Mutating a minibinder against the toxin RelE

The target is the bacterial addiction module toxin RelE.

Target sequence: MNENRKKLEVVFYCTEVGTEPVRDWLQELSKIDKKTIGEDIKTVQYGWPIGMPLIDSLSHGLWEVRSKLSDGRIARILFFMEQNMMILVHAFFKKTQKTPKMELHLARKRKRQFELN

Starting binder sequence: MTLEELIEVVKEMKESGEEFEVREYKEFNPETGYEVLLFVKHGSNRLDVAKKEGSEYIEVLLFLWDEEKEDFDVSYLLLTEEEYKKLKEVLQ

In silico complex, binder last:
């Protein structure tokens, strides 16, 4: 059973003016932290939908990847699924156990905007 | 990959010492129907163990990082409960 799980495509959400918030957010991180997040995202690309401790459901088709960074902070990358695409819509650092409502609101707004296109 | 090959890989990871982490977990996700049972990290390498609700089998994903590809080599196994117990014994 050494089969080759189908790898999801990663897509960065793009705003109407052409910016990619998650890509920009990642570029502000150190090389090691970008590598950590990239590896975590790749495990989701191969393992979806098998639950892993890195993934959590936020309801309404919204999900998050949680990555522990070199300084102990937890990065939370919010995404949703569209066909074979993992659409990265929002990223931020964990300040509380719960995802703040503002972060959820923004991610849900971006999901709706993507779906209208 | 066979269970025996998986056990050999896990033993090598554990014997290397540093950066080896095992977490037992019991978190059910109703939107996927999976319960995550166990997670292993060894540097960039990963092992995920989960069970789908209603399944007789435990699913295992082994992620081995390939520096030349900058990507994972991924193996997938279905284990019985008895086979999973053997894997857990190695991880202790």
């Amino acid at each position: 059973m050494n089969e080759n799980r189908k790898k999801l495509e990663v897509v960065f959400y793009c705003t109407e003016v052409g910016t990619e918030p998650v890509r920009d957010w990642l570029q502000e991180l150190s090389k090691i932290d970008k590598k950590t997040i990239g590896e975590d995202i790749k495990t989701v690309q191969y393992g979806w939908p098998i639950g892993m401790p890195l993934i959590d459901s936020l309801s309404h088709g919204l999900w998050e990847v949680r990555s522990k960074l070199s300084d102990g902070r937890i990065a939370r990358i919010l995404f949703f699924m569209e066909q074979n695409m993992m659409i990265l819509v929002h990223a931020f650092f964990k300040k509380t156990q719960k995802t703040p409502k503002m972060e959820l609101h923004l991610a849900r707004k971006r999901k709706r905007q993507f779906e209208l296109n | 990959m066979t269970l025996e090959e998986l056990i050999e890989v896990v033993k090598e990871m554990k014997e290397s010492g540093e950066e080896f982490e095992v977490r037992e977990y019991k978190e059910f996700n109703p939107e996927t129907g999976y319960e995550v049972l166990l997670f292993v990290k060894h540097g960039s390498n990963r092992l995920d163990v989960a069970k789908k609700e209603g399944s007789e089998y435990i699913e295992v994903l082994l992620f081995l990082w390939d520096e030349e590809k900058e990507d994972f080599d991924v193996s997938y196994l279905l284990l019985t409960e008895e086979e999973y117990k053997k894997l857990k014994e190695v991880l202790q």

All structures and outcomes here come from computational prediction, not from an assay.

The first mutant combines E27K, E31R, S44P and Y76L, and comes out far behind the starting binder, our reference, in the prediction. It has no reliable pose. In the reference, binder E31 and S44 hydrogen-bond to target S57 and E39, and binder Y76 lies against target R5. The mutations may disrupt all of these, while binder E27 has no steady contact to lose.

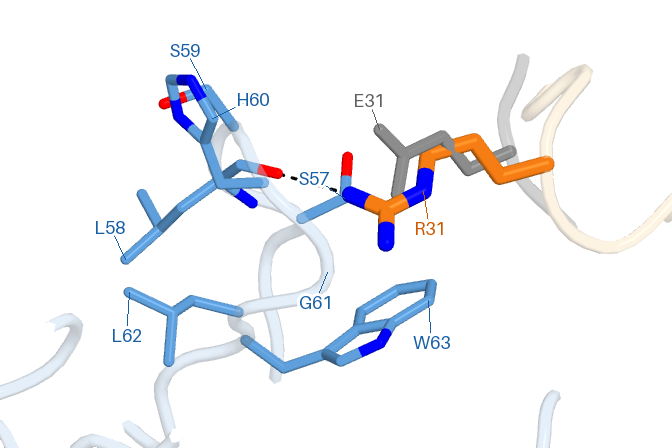
E31R near target S57 and W63, with the old side chain gray, the new one orange and target residues blue. Only one of the repeated predictions is pictured each time, with dashes for its possible hydrogen bonds; only those that persist from model to model count as bonds in the text.

E59S, L61F, F63W and F72S together are predicted to be severely damaging. The model cannot place this mutant with confidence. Binder L61 and F63 grow where they meet target G47, I50 and T43, while F72S removes a ring from target E39, K42 and T43. Crowding in one place and a gap in another are plausible causes.

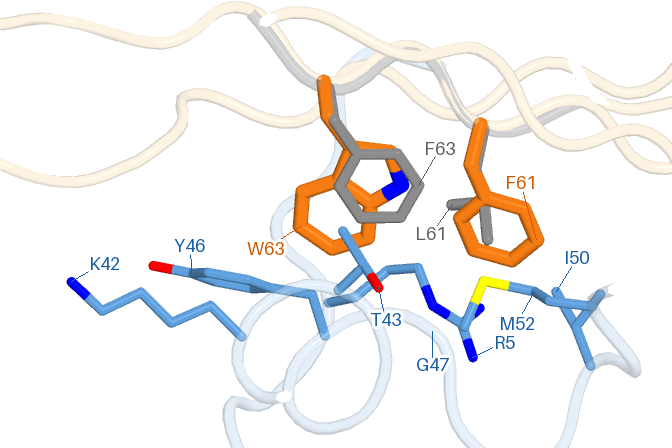
L61F and F63W laid onto the reference pose, near target T43, Y46, G47 and I50.

The mutant carrying E15K, L37M, S44N and L61A is predicted to destabilize the complex greatly. Alanine loses the packing of binder L61 against target R5, G47 and I50, and asparagine only grazes target E39, where serine made a hydrogen bond. Binder positions 15 and 37 make no steady contact before or after, so the other mutations are the likelier causes.

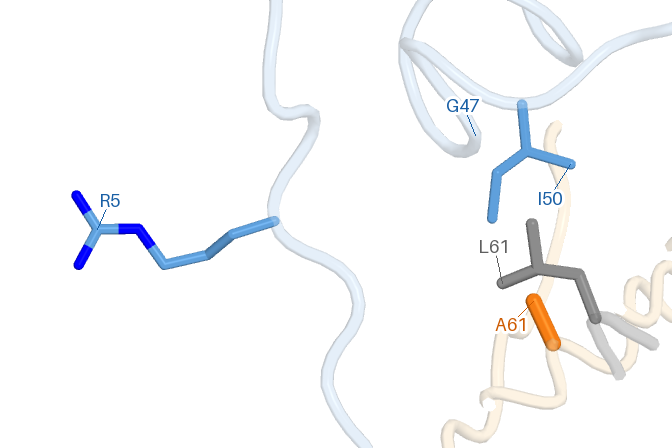
L61A beside target R5, G47 and I50.

M1A, D48E, E59Q and F63W are predicted to be tolerated, with about the same result, and the reference stays. Binder W63 keeps the packing on target T43, hydrogen-bonds to its backbone and reaches target Y46. Binder position 48 moves from target M52 to I50, which binder L61 leaves. Gains and losses may cancel, and F63W alone seems unlikely to explain the second mutant's outcome.

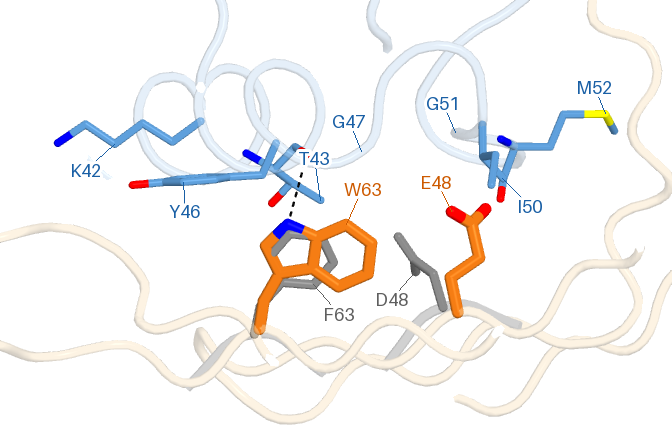
F63W and D48E among target T43, Y46, I50 and M52.

With M1F, F63H, D71K and Y76L, the binder falls far behind in the prediction. No dependable pose emerges. Binder D71 had a salt bridge to target K7 and a hydrogen bond to target Y46, so a lysine there could turn attraction into repulsion. The binder also loses the phenyl ring against target T43 and the tyrosine against target R5.

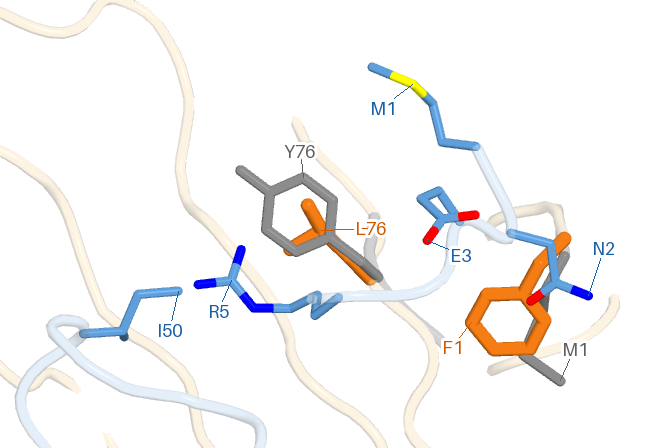
Y76L and M1F laid onto the reference pose, near target M1, N2, E3 and R5.

S44N, D48Y, A50G and V74F are predicted to be damaging. The new rings do find partners: binder Y48 rests on target G51 and M52, and binder F74 on target R5 and Y46. However, the hydrogen bond to target E39 goes, and binder Y25, L61 and W65 lose target P53, R5 and K42, respectively. The added bulk may displace existing packing.

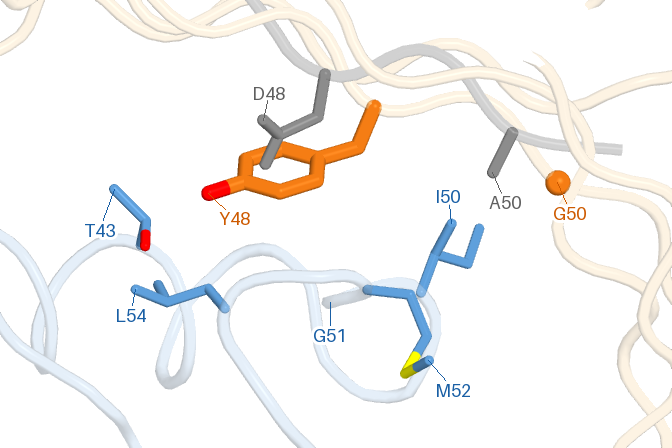
D48Y and A50G near target I50, G51 and M52.

The prediction puts Y34S, A50H, D71E and Y76W far behind the reference. The binding mode is uncertain, so only the old contacts offer clues. Serine is probably too small to cover target P49 and I50 as binder Y34 does, and the other mutations enlarge side chains beside target I50, K7 and R5.

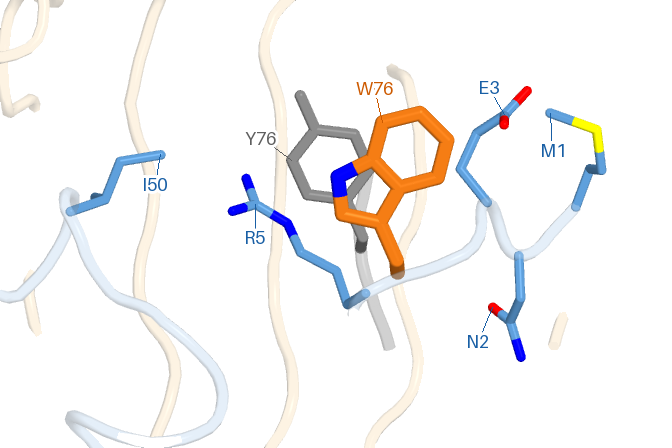
Y76W near target M1, E3 and R5.

E5K, R23F, N29S and F63M are predicted to stabilize the complex, and this mutant becomes the reference. Binder M63, on the fifth strand, packs against both T43 and Y46 of the target helix, where phenylalanine packed only on T43. A flexible side chain may follow this surface better. Binder E59 gains a salt bridge to target R5, and binder D48 and A50 settle on target I50 as binder L61 leaves it. The other mutated sites have little or no target contact, but F63M is not tested alone.

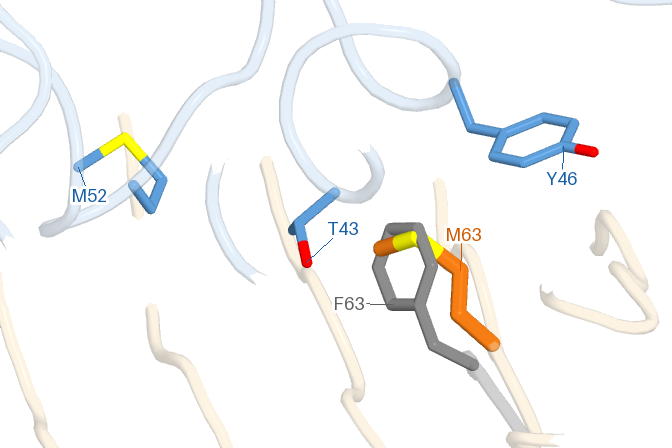
F63M beside target T43, Y46 and M52.

On this new background, F39L, S44A, D71E and Y76F are predicted to be highly damaging. Binder L39 still meets target P53, but A44 cannot hydrogen-bond to target E39. Binder E71 keeps the hydrogen bond to target Y46 yet loses the salt bridge to K7, suggesting that length matters as well as charge. Binder F76 shifts from target E3 and R5 toward M1, and the salt bridge from binder E59 disappears.

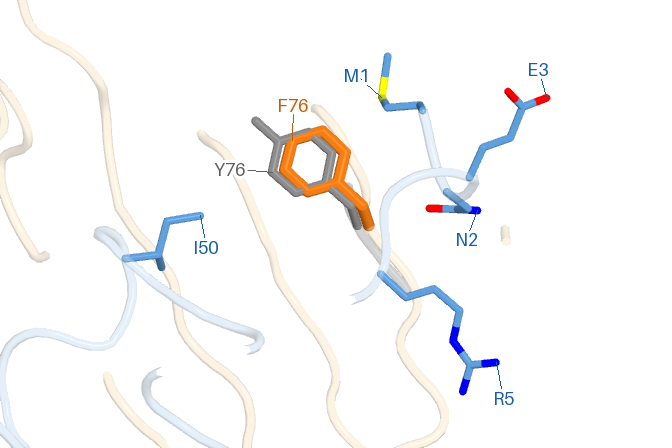
Y76F near target M1, N2, E3 and R5.

S29V, F39L, R46Q and E70G come out far behind in the prediction. The model settles on no convincing complex. Neutral glutamine cannot replace the salt bridge from binder R46 to target D40, which makes R46Q a suspect. Binder S29 and E70 only brush the target.

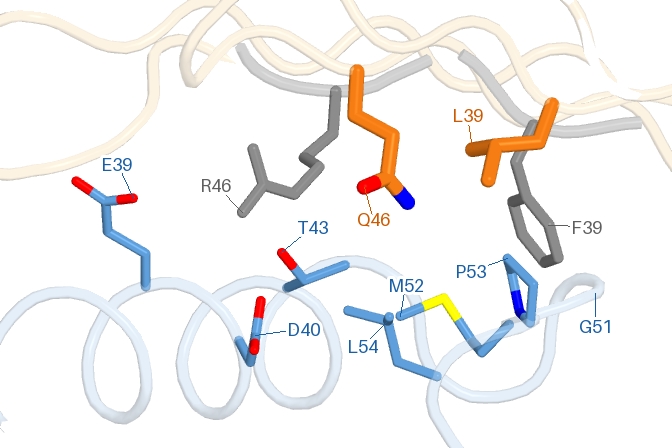
F39L and R46Q near target D40, T43 and P53.

Combining V36G, F39T, R46L and F72S is predicted to destabilize the complex severely. The pose is unresolved. These mutations shrink the side chains covering target M52, P53 and the helical patch of K42, T43 and Y46, and remove the charge facing target D40. Any of these losses could contribute.

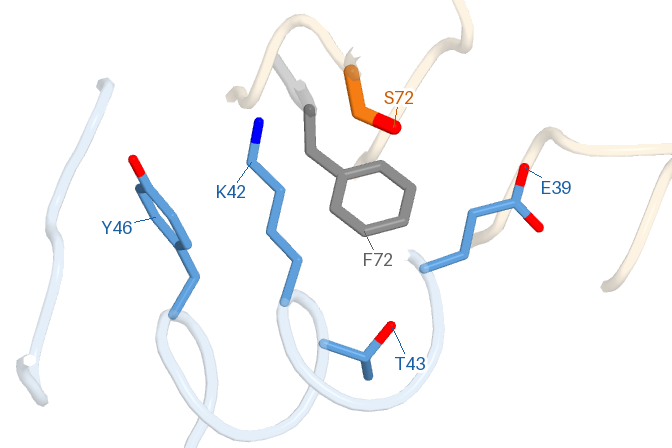
F72S facing target K42, T43 and Y46.

F39Q, S44I, F72L and L78V leave the binder far behind in the prediction. Binder L72 keeps the partners of phenylalanine, but Q39 scarcely reaches target P53, and I44 packs on target E39 without a hydrogen bond. Binder position 78 has no steady contact either way. The pose shifts and binder E59 loses target R5, perhaps because the binder is less well anchored.

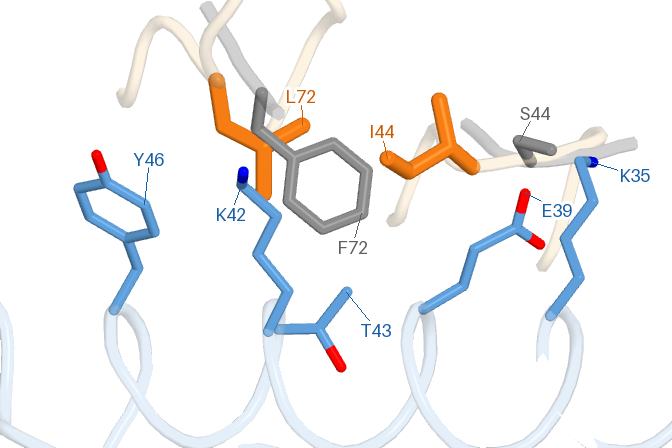
F72L and S44I along target E39, K42, T43 and Y46.

For S44R, R46S, F72V and L78F, the predicted damage is large. No trustworthy pose is found. An arginine at binder position 44 might pair with target E39, but it does not rescue a mutant lacking both the arginine facing target D40 and the ring on the target helix.

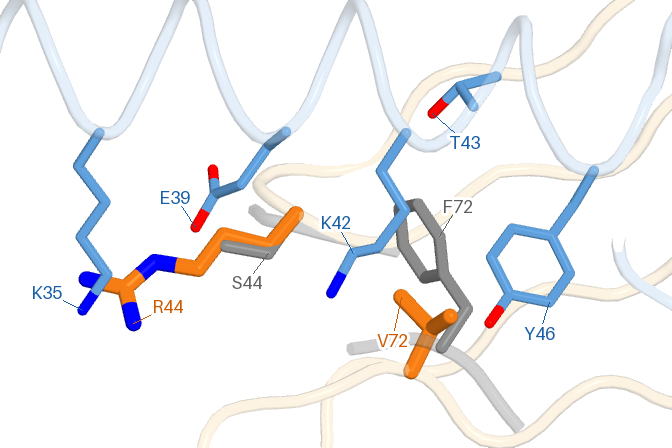
S44R and F72V near target E39, K42 and T43.

T32V, F39N, D48Q and V74W come out behind in the prediction. Binder V32 still packs on target P49 and W63, and W74 extends from target Y46 to R5. Binder N39 trades packing on target P53 for a hydrogen bond to the M52 backbone, while Q48 only skims target I50. The salt bridges to target R5 and K7 are lost, and a new one from binder D71 to target K6 apparently does not compensate.

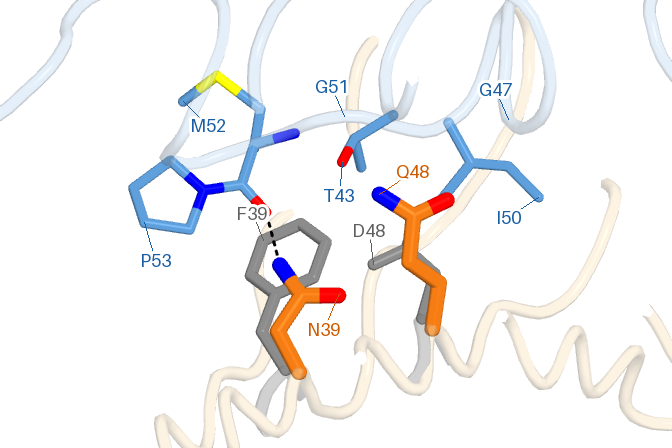
F39N and D48Q near target I50, M52 and P53.

F39Y, E70Q, D71S and Y76Q are predicted to destabilize the complex substantially. Binder Y39 stays on target P53, and Q70 gains a backbone hydrogen bond with target K42. But binder S71 loses the bonds to target K7 and Y46, Q76 releases target N2, E3 and R5, and the pose moves. A weaker hold on the target's N-terminal loop is a likely cause.

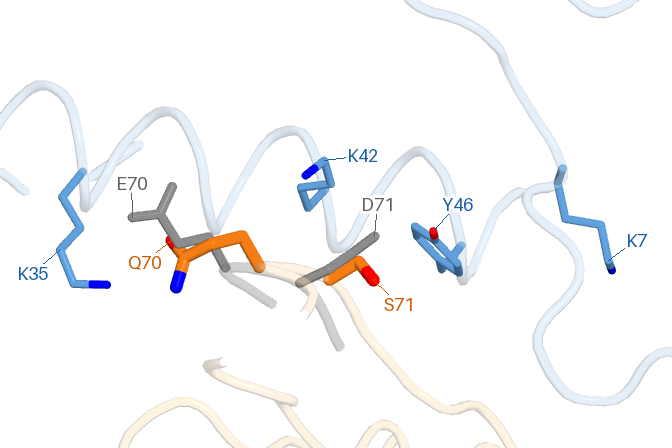
D71S and E70Q near target K7, K42 and Y46.

V36A, D48V, K51I and E67D are predicted to be advantageous, and this mutant becomes the reference. Binder V48, on the fourth strand, packs on target I50 as aspartate did, but a small nonpolar group plausibly suits that neighbor better. Binder A36 draws back from target M52, D67 lacks the salt bridge E67 made to target K35, and I51 has no steady contact. With contacts lost and none gained, the contact pattern alone does not explain the improvement.

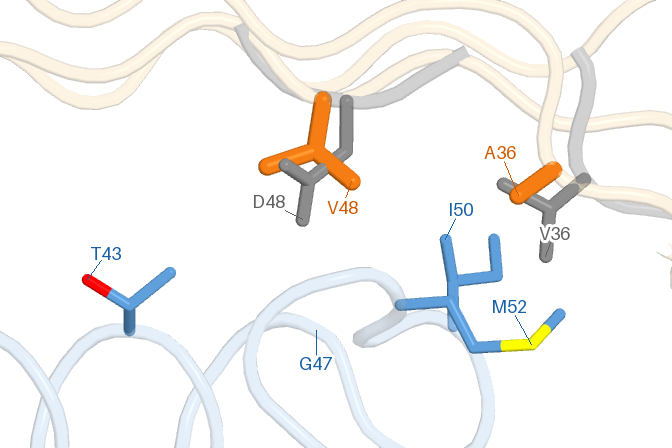
D48V and V36A near target I50 and M52.

The best design overall carries E5K, R23F, N29S, V36A, D48V, K51I, F63M and E67D. It comes out ahead of the starting binder in the prediction, with a confidently modelled interface.

Final binder sequence: MTLEKLIEVVKEMKESGEEFEVFEYKEFSPETGYEALLFVKHGSNRLVVAIKEGSEYIEVLLMLWDDEKEDFDVSYLLLTEEEYKKLKEVLQ

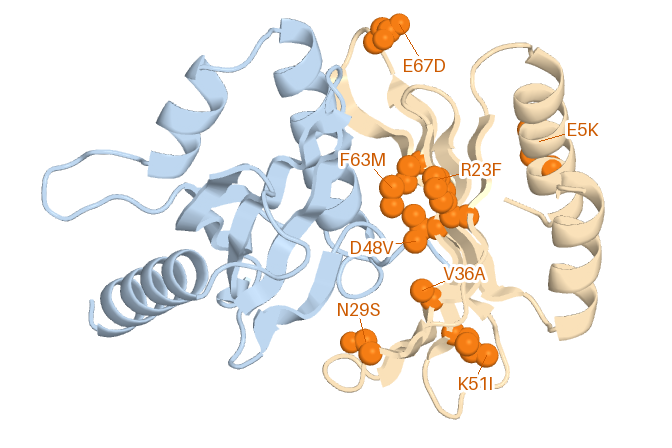
The final complex, with the target pale blue, the binder pale orange and side chains that differ from the start as orange spheres.

Because mutations always come in groups, what this target wants is an inference. The predictions favor nonpolar cover for the target helix around K42, T43 and Y46, supplied by binder M63, W65, F72 and V74. On the target loop from P49 to P53, they favor aromatic rings at binder positions 25, 34 and 39, with small nonpolar residues at 48 and 50 against target I50. Binder L61 and Y76 pack on target R5.

Around this packing, the predictions favor matched polar partners: binder R46 for target E39 and D40, binder D71 for target K7 and Y46, binder E59 for target R5, and the hydrogen bonds from binder S44 and E31 to target E39 and S57. They argue against replacing binder F39, S44, R46, L61, D71, F72 or Y76, and against large rings at binder position 74, since every mutant with such a change comes out behind, even when the substitution is conservative.